Editing an antibody Fv against a Bacillaceae DUF1643 protein

Target, a DUF1643 domain-containing protein from Bacillaceae: MSFEDFVNCHSMQINSKAVFDKQNKLMRYSLTRTWDESKKKATLVLLNPCRANHLKSDYLLARCLNFFIDYKKGSFGSLELVNIFALMEPDSTKLKGKECEVGPHNDEAIKLAINNADIIIVGWGSSKRFKWRIKEVLELLEPYKDKLFNFCDDSNRKEILIHPCILKERHWLEKLNFEALYDWASKDYS

Starting antibody Fv: VH: EVKLVESGGGLVQPGGSRKLSCAASGFTVDDYDMAWVRQAPGKGPEWVAFIDLDNGEKYYADTVTGRFTISRENAKNTLYLEMSSLRSEDTAMYYCARIDNGSKEDDLIKYWGQGTSVTVSS VL: DVVMTQTPLSLPVSLGDQASISCRSSQSLVYIDNKNYLHWYLQKPGQSPKLLIYKASNRFSGVPDRFSGSGSGTDFTLKISRVEAEDLGVYFCSQSLEYPFTFGGGTKLEIK

A model of the two together, with the target as the first chain:
């Protein structure tokens, strides 16, 4: 009798792709993990990248993957992360909210990611500091507003743009109120 | 025109209390990080406290933590600094400041109030 | 916190002289946009500080061209080519790379 007679083996191939700026390695435009090409694709639009790359995961990526692996009875097979700012900064409090942090090709990366998505989830937070950029990205998302969602918790929907680091098992997706968010992002300082 | 006008300073005994006000015009105080910056005679400016534009999170210099409270009243477009347990080391000119940070701003203080003097002396 | 050190503390001049003030930071003030987040202020007697130079070398609106800023990284210089009476006061450097924003101790420009 061999070892194989006493075990069950579970194996899977996962495709992982990270897209960085050619001239500035601190700019990550996209990170994709695909575990089943026959299933739905989710695109998550966050604030800015942390430490993950095509091989190495970080805490945020791990939480997002586990959420979508199980969501809707495992109906998802791919997750793509894009960000409103491409600058890799693990401490988002150091993000200044400047145009230089966006990345020269980030809007193109966002457009590619949302064009192929079955659902698009917004998780960039609600900071007024980033309203100008949030408005720009919402204009890119407008053609896909029927696919837009945000995270929410049980009965408390105070943080409609919850950053995934605080994701819990009780969170689910709700349809994004595009018009309300766009109106908020378009308000002047008056 | 952006304008900041501080008030509420004066002579105070050690251990006393004061509430400073900063009336803002030309902008809305909860659209910017706002700060109190003080300057002791003959010294450089020193930040005291700031309140962020989002949730009004408050940050304090170690020298004033537990004694000073920054706040804002959006309906009156006014920033406050409540000072208690005042010491001689708190003697300074107190300035209200708007921090011009964000997308296309230069990340600096362009607008200072005229200041209000606090003197802590017996 | 980023420590800002100015020299000299006092700078006596005659009107028409050139003046030069130095500022050093405890860490580089260069951000990913290759700009130095170092600023200069002038505080005239009885007044609040007024912005003079921003991001090391850019004159603020209304500032005469006799003022110039230079330097990068940790070492910065403010120069006044021909000192006038209205230039007298205390000059401060300041950094805005990270919170809290910090200031130099000041340089008093005064008549000999």
């Amino acid at each position: 009798m061999s070892f194989e007679d006493f075990v069950n083996c579970h194996s899977m191939q996962i495709n992982s792709k990270a897209v960085f700026d050619k001239q500035n390695k601190l700019m990550r435009y996209s990170l994709t993990r695909t575990w089943d090409e026959s299933k739905k694709k989710a695109t998550l639009v966050l604030l800015n990248p942390c430490r993950a790359n095509h091989l190495k995961s970080d805490y945020l990526l791990a939480r997002c993957l586990n959420f979508f692996i199980d969501y809707k009875k495992g109906s998802f097979g791919s997750l793509e992360l894009v960000n409103i700012f491409a600058l890799m900064e693990p401490d988002s409090t150091k993000l200044k909210g400047k145009e230089c942090e966006v990345g020269p090709h980030n809007d193109e990366a966002i457009k590619l990611a949302i064009n192929n998505a079955d659902i698009i989830i917004v998780g960039w937070g609600s900071s007024k500091r980033f309203k100008w950029r949030i408005k720009e990205v919402l204009e890119l998302l407008e053609p896909y507003k029927d696919k837009l969602f945000n995270f929410c918790d049980d009965s408390n929907r105070k943080e409609i743009l919850i950053h995934p680091c605080i994701l819990k098992e009780r969170h689910w997706l709700e349809k994004l109120n595009f018009e309300a968010l766009y109106d908020w992002a378009s308000k002047d300082y008056s | 025109e952006v304008k900041l006008v501080e008030s509420g300073g004066g002579l105070v005994q050690p251990g006393g209390s004061r509430k400073l006000s900063c009336a803002a015009s030309g902008f809305t105080v909860d659209d910017y990080d706002m700060a109190w910056v003080r300057q002791a005679p003959g010294k450089g400016p020193e930040w005291v406290a700031f309140i962020d534009l989002d949730n009004g999170e408050k940050y304090y210099a170690d020298t004033v933590t537990g004694r000073f409270t920054i706040s804002r009243e959006n309906a009156k477009n006014t920033l406050y600094l409540e000072m208690s347990s005042l010491r001689s080391e708190d003697t300074a000119m107190y300035y209200c400041a708007r921090i011009d940070n964000g997308s296309k701003e230069d990340d600096l203080i362009k607008y200072w109030g005229q200041g209000t003097s606090v003197t802590v002396s017996s | 916190d980023v420590v800002m050190t100015q020299t000299p503390l006092s700078l006596p001049v005659s009107l028409g002289d050139q003046a030069s003030i130095s500022c050093r930071s405890s860490q580089s003030l260069v951000y990913i946009d290759n700009k130095n987040y170092l600023h200069w202020y002038l505080q005239k007697p009885g007044q609040s500080p007024k912005l003079l130079i921003y991001k090391a070398s850019n004159r603020f609106s209304g500032v005469p061209d006799r003022f110039s800023g230079s330097g990068s990284g940790t070492d910065f210089t403010l120069k006044i080519s021909r000192v006038e009476a209205e230039d007298l006061g205390v000059y401060f450097c300041s950094q805005s790379l990270e919170y809290p924003f910090t200031f130099g101790g000041g340089t008093k420009l005064e008549i000999k």

Heavy and light chain residues carry the prefixes H: and L:, and target residues have none. Numbering runs sequentially along each chain and follows no antibody scheme. All structures and binding effects here were computed, and nothing was measured.

The site was rich in basic loop residues. In the starting model, the first two heavy chain CDRs met S127, K128, R129 and Y189, while CDR-H3 reached K96, G97, K98 and the helical W132. CDR-L1 lay against L87, K96 and the helical pair C100 and E101. Each step was compared with the parent sequence, meaning the best design up to that point.

Step 1 changed I to Y at position L:32, where the isoleucine in CDR-L1 rested on L87, C100 and E101. Predicted affinity was about the same, and the parent sequence stayed. The tyrosine kept L87 and exchanged the other two contacts for L26, so new hydrophobic contact may have offset what was lost.

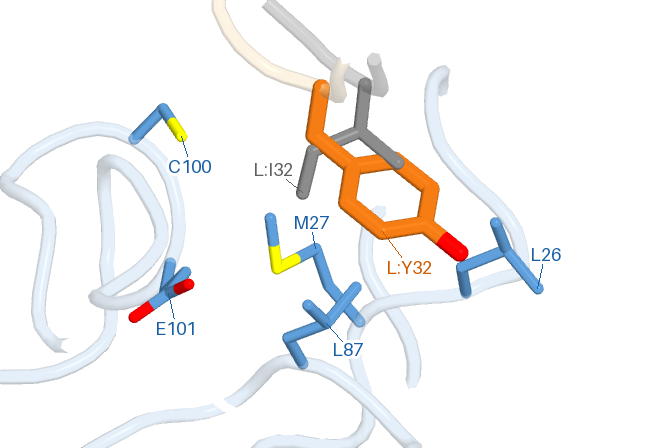
The edit I to Y at position L:32, with the old side chain gray, the new one orange, and target residues L26, M27, L87, C100 and E101 blue. In every panel, a dashed line is a polar contact in that particular model; the description keeps to bonds found in a majority of the models.

Step 2 combined Y to E at position L:31 with L to V at position L:97. The tyrosine had packed against K96, C100 and E101 and hydrogen-bonded to E101, while L:L97 in CDR-L3 bonded to K96 through its backbone. Predicted affinity was far lower, and both edits were dropped. The variant could not be placed reliably on the target, and this step alone could not separate the two edits.

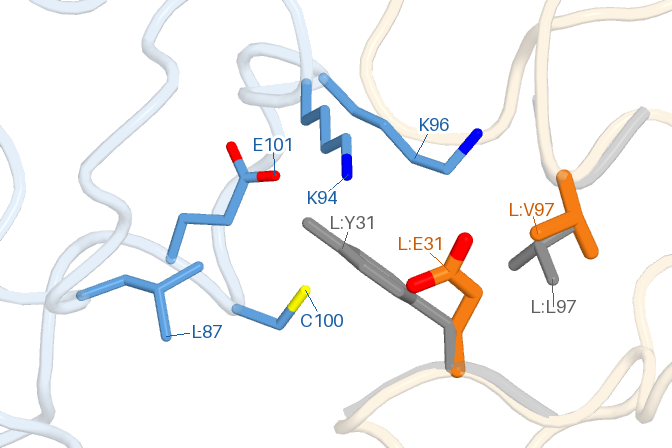
Y to E at position L:31 and L to V at position L:97, laid onto the parent's pose near K96, C100 and E101.

Step 3 made Y to E at position L:31 alone, replacing the same ring and its hydrogen bond to E101. This was predicted to diminish binding greatly and was discarded. Again no dependable pose emerged, so this edit was enough to account for the previous loss. Glutamate probably gave up the ring's broad packing while bringing a negative charge close to E101.

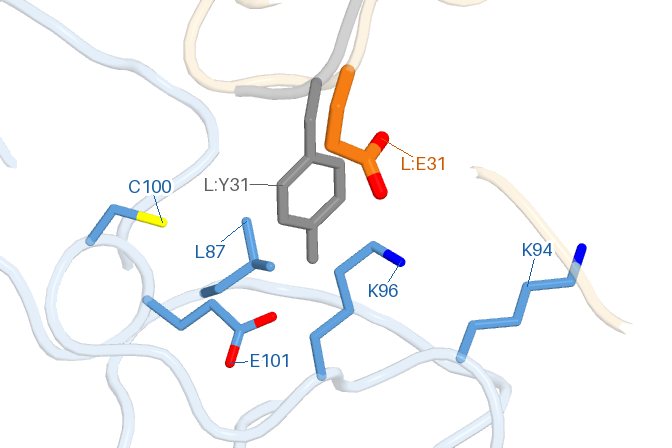
Y to E at position L:31, laid onto the parent's pose near L87, K96, C100 and E101.

Step 4 paired D to V at position H:31 with S to M at position H:103. The aspartate in CDR-H1 lay on Y189. The serine in CDR-H3 packed against and hydrogen-bonded to W132, and its backbone bonded to that of G97. Predicted affinity was essentially unchanged, and neither edit was kept. Valine still met Y189, and methionine preserved everything except the hydrogen bond to W132, which suggests that bond was replaceable.

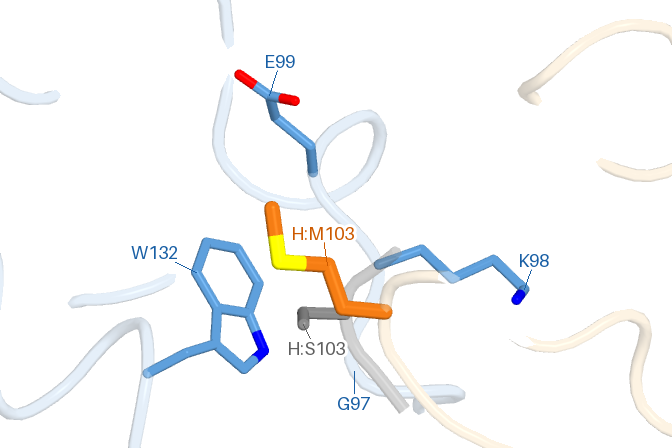
S to M at position H:103, with G97, K98, E99 and W132.

In step 5 the edits were M to I at position H:34, which had no stable target contact, and E to D at position H:105, whose backbone bonded to K98. Together they were predicted to boost binding, and both entered the parent sequence. Isoleucine also stayed off the target and aspartate kept the same bond, so the contacts did not explain the gain.

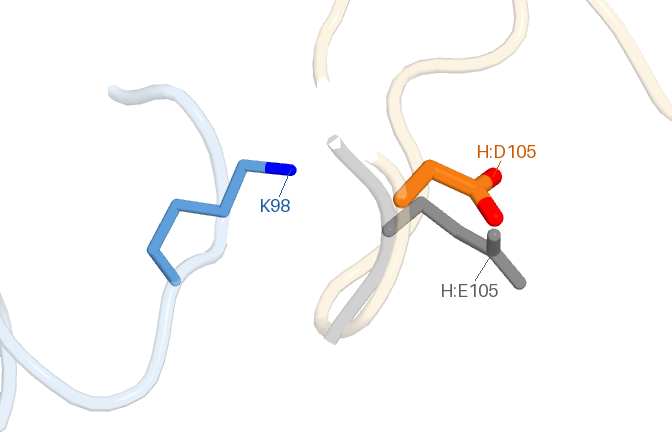
E to D at position H:105, with K98.

Step 6 changed D to S at position H:107 and D to L at position L:33. The first aspartate formed salt bridges with K96 and K98, and the second rested on C100. Predicted affinity was lower, so the pair was set aside. Leucine still touched C100, but serine offered only a hydrogen bond to K98. The backbone bonds from H:G102 and H:D105 to K98 also disappeared, despite gains elsewhere that included a salt bridge from H:D52 to R129. Removing the charge beside two lysines was a plausible cause, though it was not isolated.

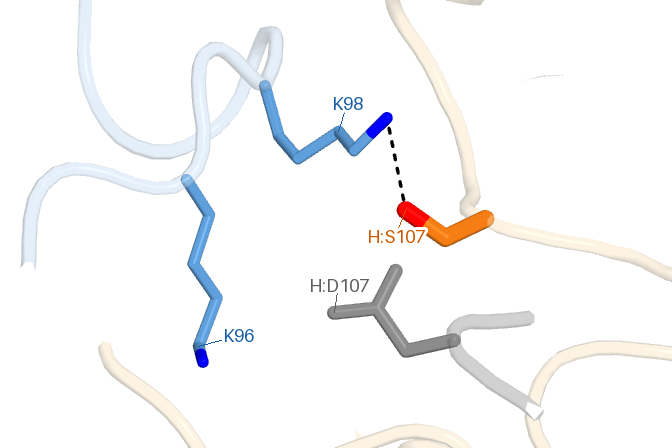
D to S at position H:107, with K96 and K98.

Step 7 brought G to L at position H:102 together with I to K at position L:32. The glycine's backbone bonded to K98, and the isoleucine covered L87, C100 and E101. The pair was predicted to diminish binding sharply and was not retained. Leucine reached R129 and Y189, and CDR-H1 gained bonds to S190, but lysine kept only L87, and H:102, H:D105 and H:D107 lost their links to K98. Either bulk in CDR-H3 or charge on a hydrophobic patch could have been responsible.

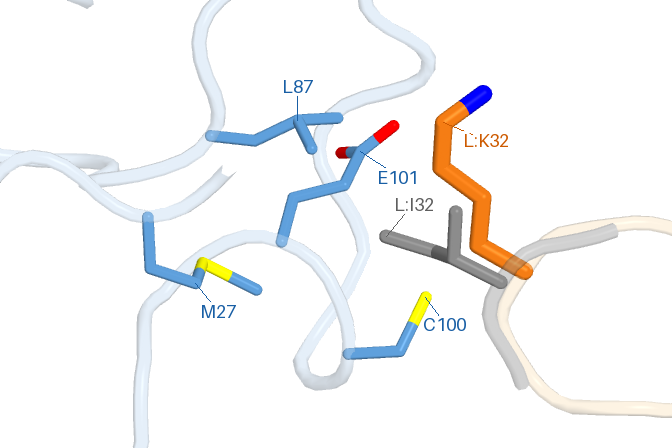
I to K at position L:32, with M27, L87, C100 and E101.

Step 8 changed D to Q at position H:30, which held K128 by both a salt bridge and a backbone hydrogen bond. Predicted affinity held about level, leaving the parent sequence in place. Glutamine kept the backbone bond, and H:L53 gained packing against K128. The charge here appeared dispensable.

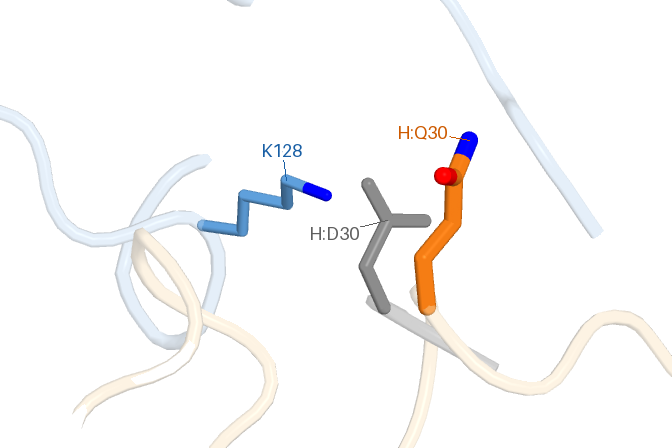
D to Q at position H:30, with K128.

Step 9 returned to the isoleucine on L87, C100 and E101, with I to N at position L:32. Predicted affinity came out lower, and the isoleucine stayed. Asparagine touched only L87. Tyrosine had also given up C100 and E101 but had reached L26, whereas this small polar side chain probably had too little hydrophobic surface to compensate.

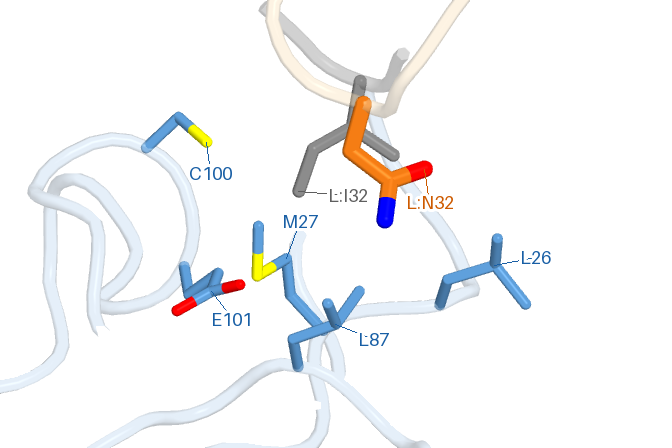
I to N at position L:32, with L26, M27, L87, C100 and E101.

Step 10 changed G to N at position H:102, the glycine with a backbone bond to K98. Predicted affinity was higher, and the edit was carried forward. Asparagine packed against Y189, and H:L53 gained contact with K128 and R129. The backbone bond to K98 now came from H:S103 instead of H:102 and H:D105, while H:S103 lost its packing on W132. A compact polar side chain may have suited this spot beside the basic loop. Reaching Y189 was no guarantee in itself, since leucine had done so in step 7.

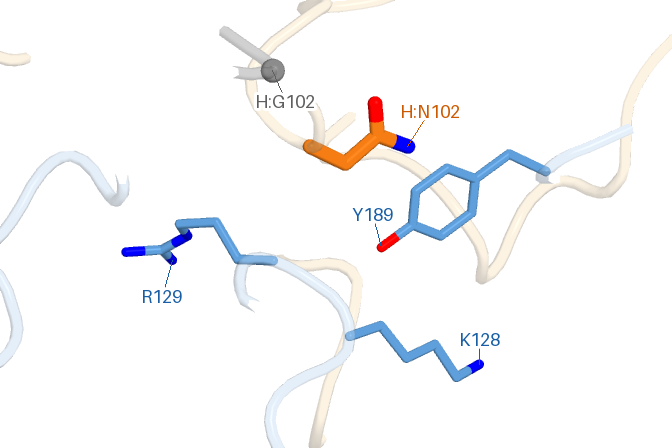
G to N at position H:102, with K128, R129 and Y189.

Step 11 made N to Y at position H:101, where the asparagine only grazed K96, K98 and R129. The edit was predicted to diminish binding and went no further. Tyrosine packed against R129, but H:L53 lost that contact, and the backbone bonds from H:S103 to K98 and H:K104 to E99 were gone. L:K55 also came near the like-charged K98. The ring seemed to gain its contact by displacing its neighbors.

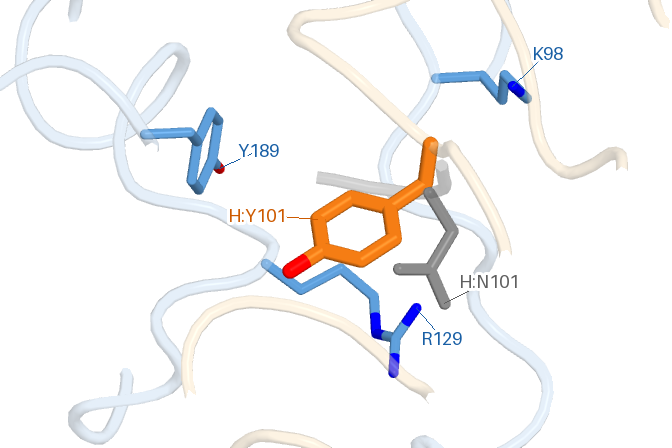
N to Y at position H:101, with K98, R129 and Y189.

Step 12 changed Y to K at position H:32, a CDR-H1 residue in faint contact with Y189 and S190. With lysine the predicted affinity was lower, so the parent sequence stood. The new side chain merely brushed Y189, while H:D52 and H:D54 gained salt bridges to R129. These contacts did not explain the loss, although a positive charge may have been unwelcome against so basic a surface.

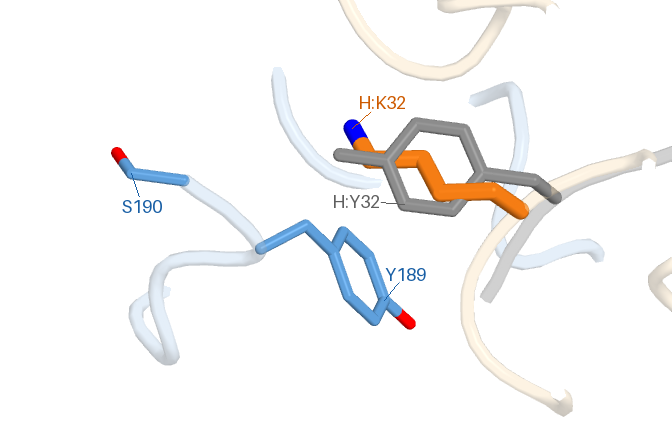
Y to K at position H:32, with Y189 and S190.

Step 13 tested N to F at position H:102, where the asparagine lay against Y189. Predicted affinity was much lower, and the asparagine was retained. Phenylalanine touched both K128 and Y189, and H:K104 gained a salt bridge to E99, but H:L53 lost its packing on R129. A large hydrophobic group probably crowded this position, which would also fit the leucine variant.

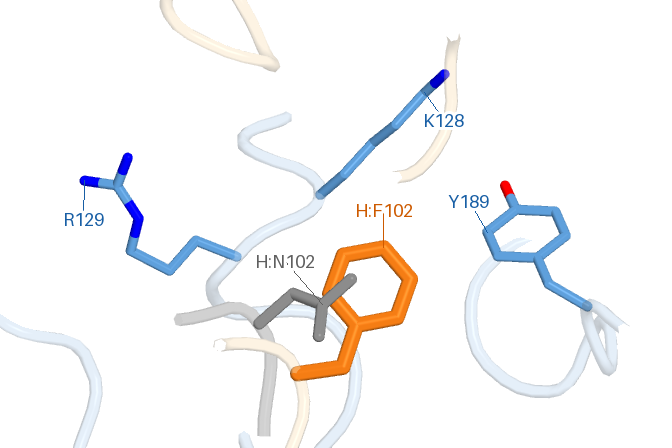
N to F at position H:102, with K128, R129 and Y189.

Step 14 combined D to S at position H:33 with L to F at position H:53. The aspartate, originally salt-bridged to R129, by now scarcely reached it, and the CDR-H2 leucine packed against K128 and R129. These edits were predicted to boost binding, and both joined the parent sequence. Serine made no lasting contact. Phenylalanine spanned K128, R129 and Y189 and bonded to K128 through its backbone. H:D52 gained a salt bridge to R129, and H:D31 traded a salt bridge with K128 for a bond to the S190 backbone, while L:S96 lost its bond to K96. An aromatic face suits the long side chains of lysine and arginine, but the credit could not be divided between the edits.

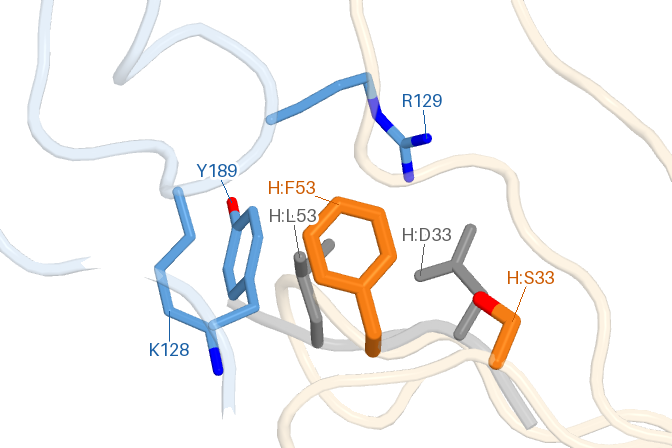
L to F at position H:53 and D to S at position H:33, with K128, R129 and Y189.

Step 15 joined T to N at position H:28 with Y to P at position L:31. The threonine hydrogen-bonded to S190 through both backbone and side chain, and the tyrosine still held K96, C100 and E101. Predicted affinity was far lower, and neither edit survived. No trustworthy pose was found. Given step 3, losing the tyrosine was the likelier cause, though the heavy chain edit may have contributed.

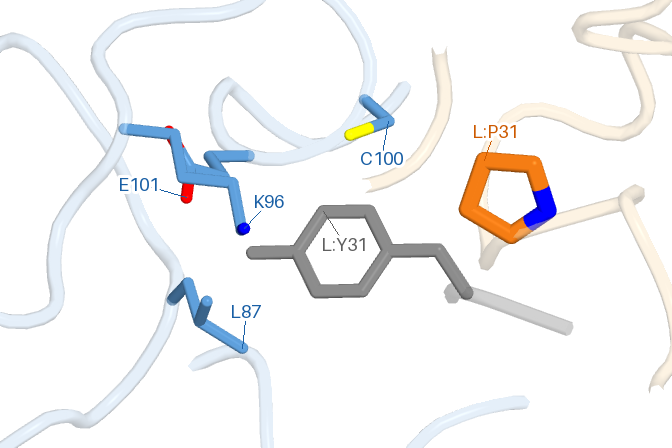
Y to P at position L:31, with L87, K96, C100 and E101.

Step 16 made F to Y at position H:53 and S to N at position H:103. The phenylalanine covered K128, R129 and Y189, and the serine's backbone bonded to K98. The combination was predicted to diminish binding and was left out. Both new residues kept the old contacts, and H:K104 gained a salt bridge to E99, but H:T28 lost its backbone bond to S190. That hinted at a small shift, which could not be assigned to either edit.

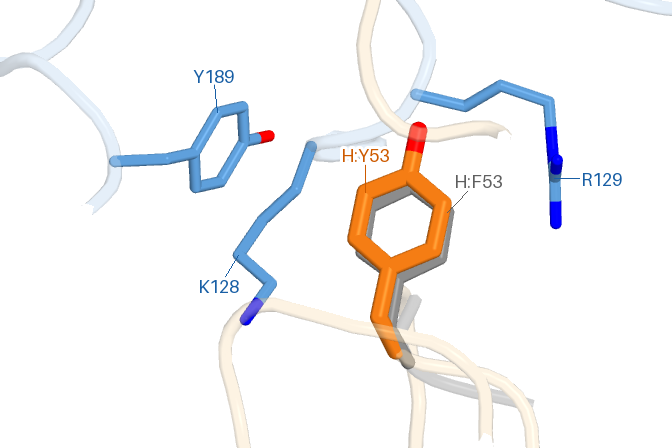
F to Y at position H:53, with K128, R129 and Y189.

The best design came from step 14, with a confidently modelled interface and a predicted affinity far higher than at the start. Its edits were D to S at position H:33, M to I at position H:34, L to F at position H:53, G to N at position H:102 and E to D at position H:105. The light chain was unchanged.

Final Fv: VH: EVKLVESGGGLVQPGGSRKLSCAASGFTVDDYSIAWVRQAPGKGPEWVAFIDFDNGEKYYADTVTGRFTISRENAKNTLYLEMSSLRSEDTAMYYCARIDNNSKDDDLIKYWGQGTSVTVSS VL: DVVMTQTPLSLPVSLGDQASISCRSSQSLVYIDNKNYLHWYLQKPGQSPKLLIYKASNRFSGVPDRFSGSGSGTDFTLKISRVEAEDLGVYFCSQSLEYPFTFGGGTKLEIK

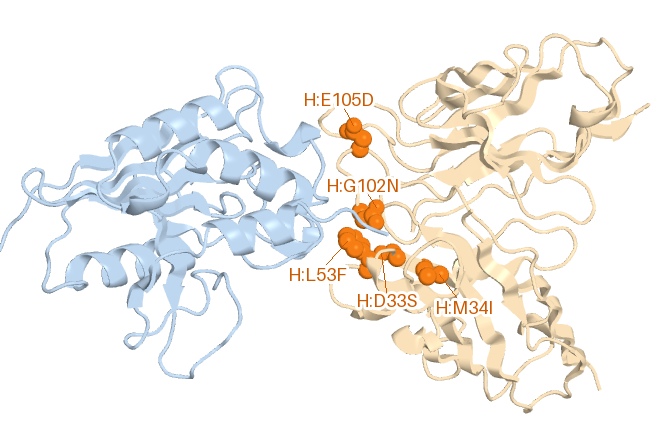
The whole final complex, with the target pale blue, the binder pale orange, and side chains that differ from the start as orange spheres.

On the light chain, the predictions favored tyrosine at L:31 against K96, C100 and E101, and a sizeable hydrophobic residue at L:32 against L87. On the heavy chain, they favored a compact polar residue at H:102 beside Y189, and phenylalanine at H:53 across K128, R129 and Y189, tested alongside serine at H:33. The best model also placed aspartates at H:52 and H:107 opposite R129 and K98, with H:D54 on S127 and H:T28 on S190. The charge at H:30 appeared optional.

The predictions argued against replacing the ring at L:31, or placing a small polar residue at L:32, lysine at H:32, or aromatic bulk at H:101 or H:102. Added contacts often accompanied lower predicted affinity, so a new side chain was most promising when it left its neighbors' hold on K98 and R129 intact.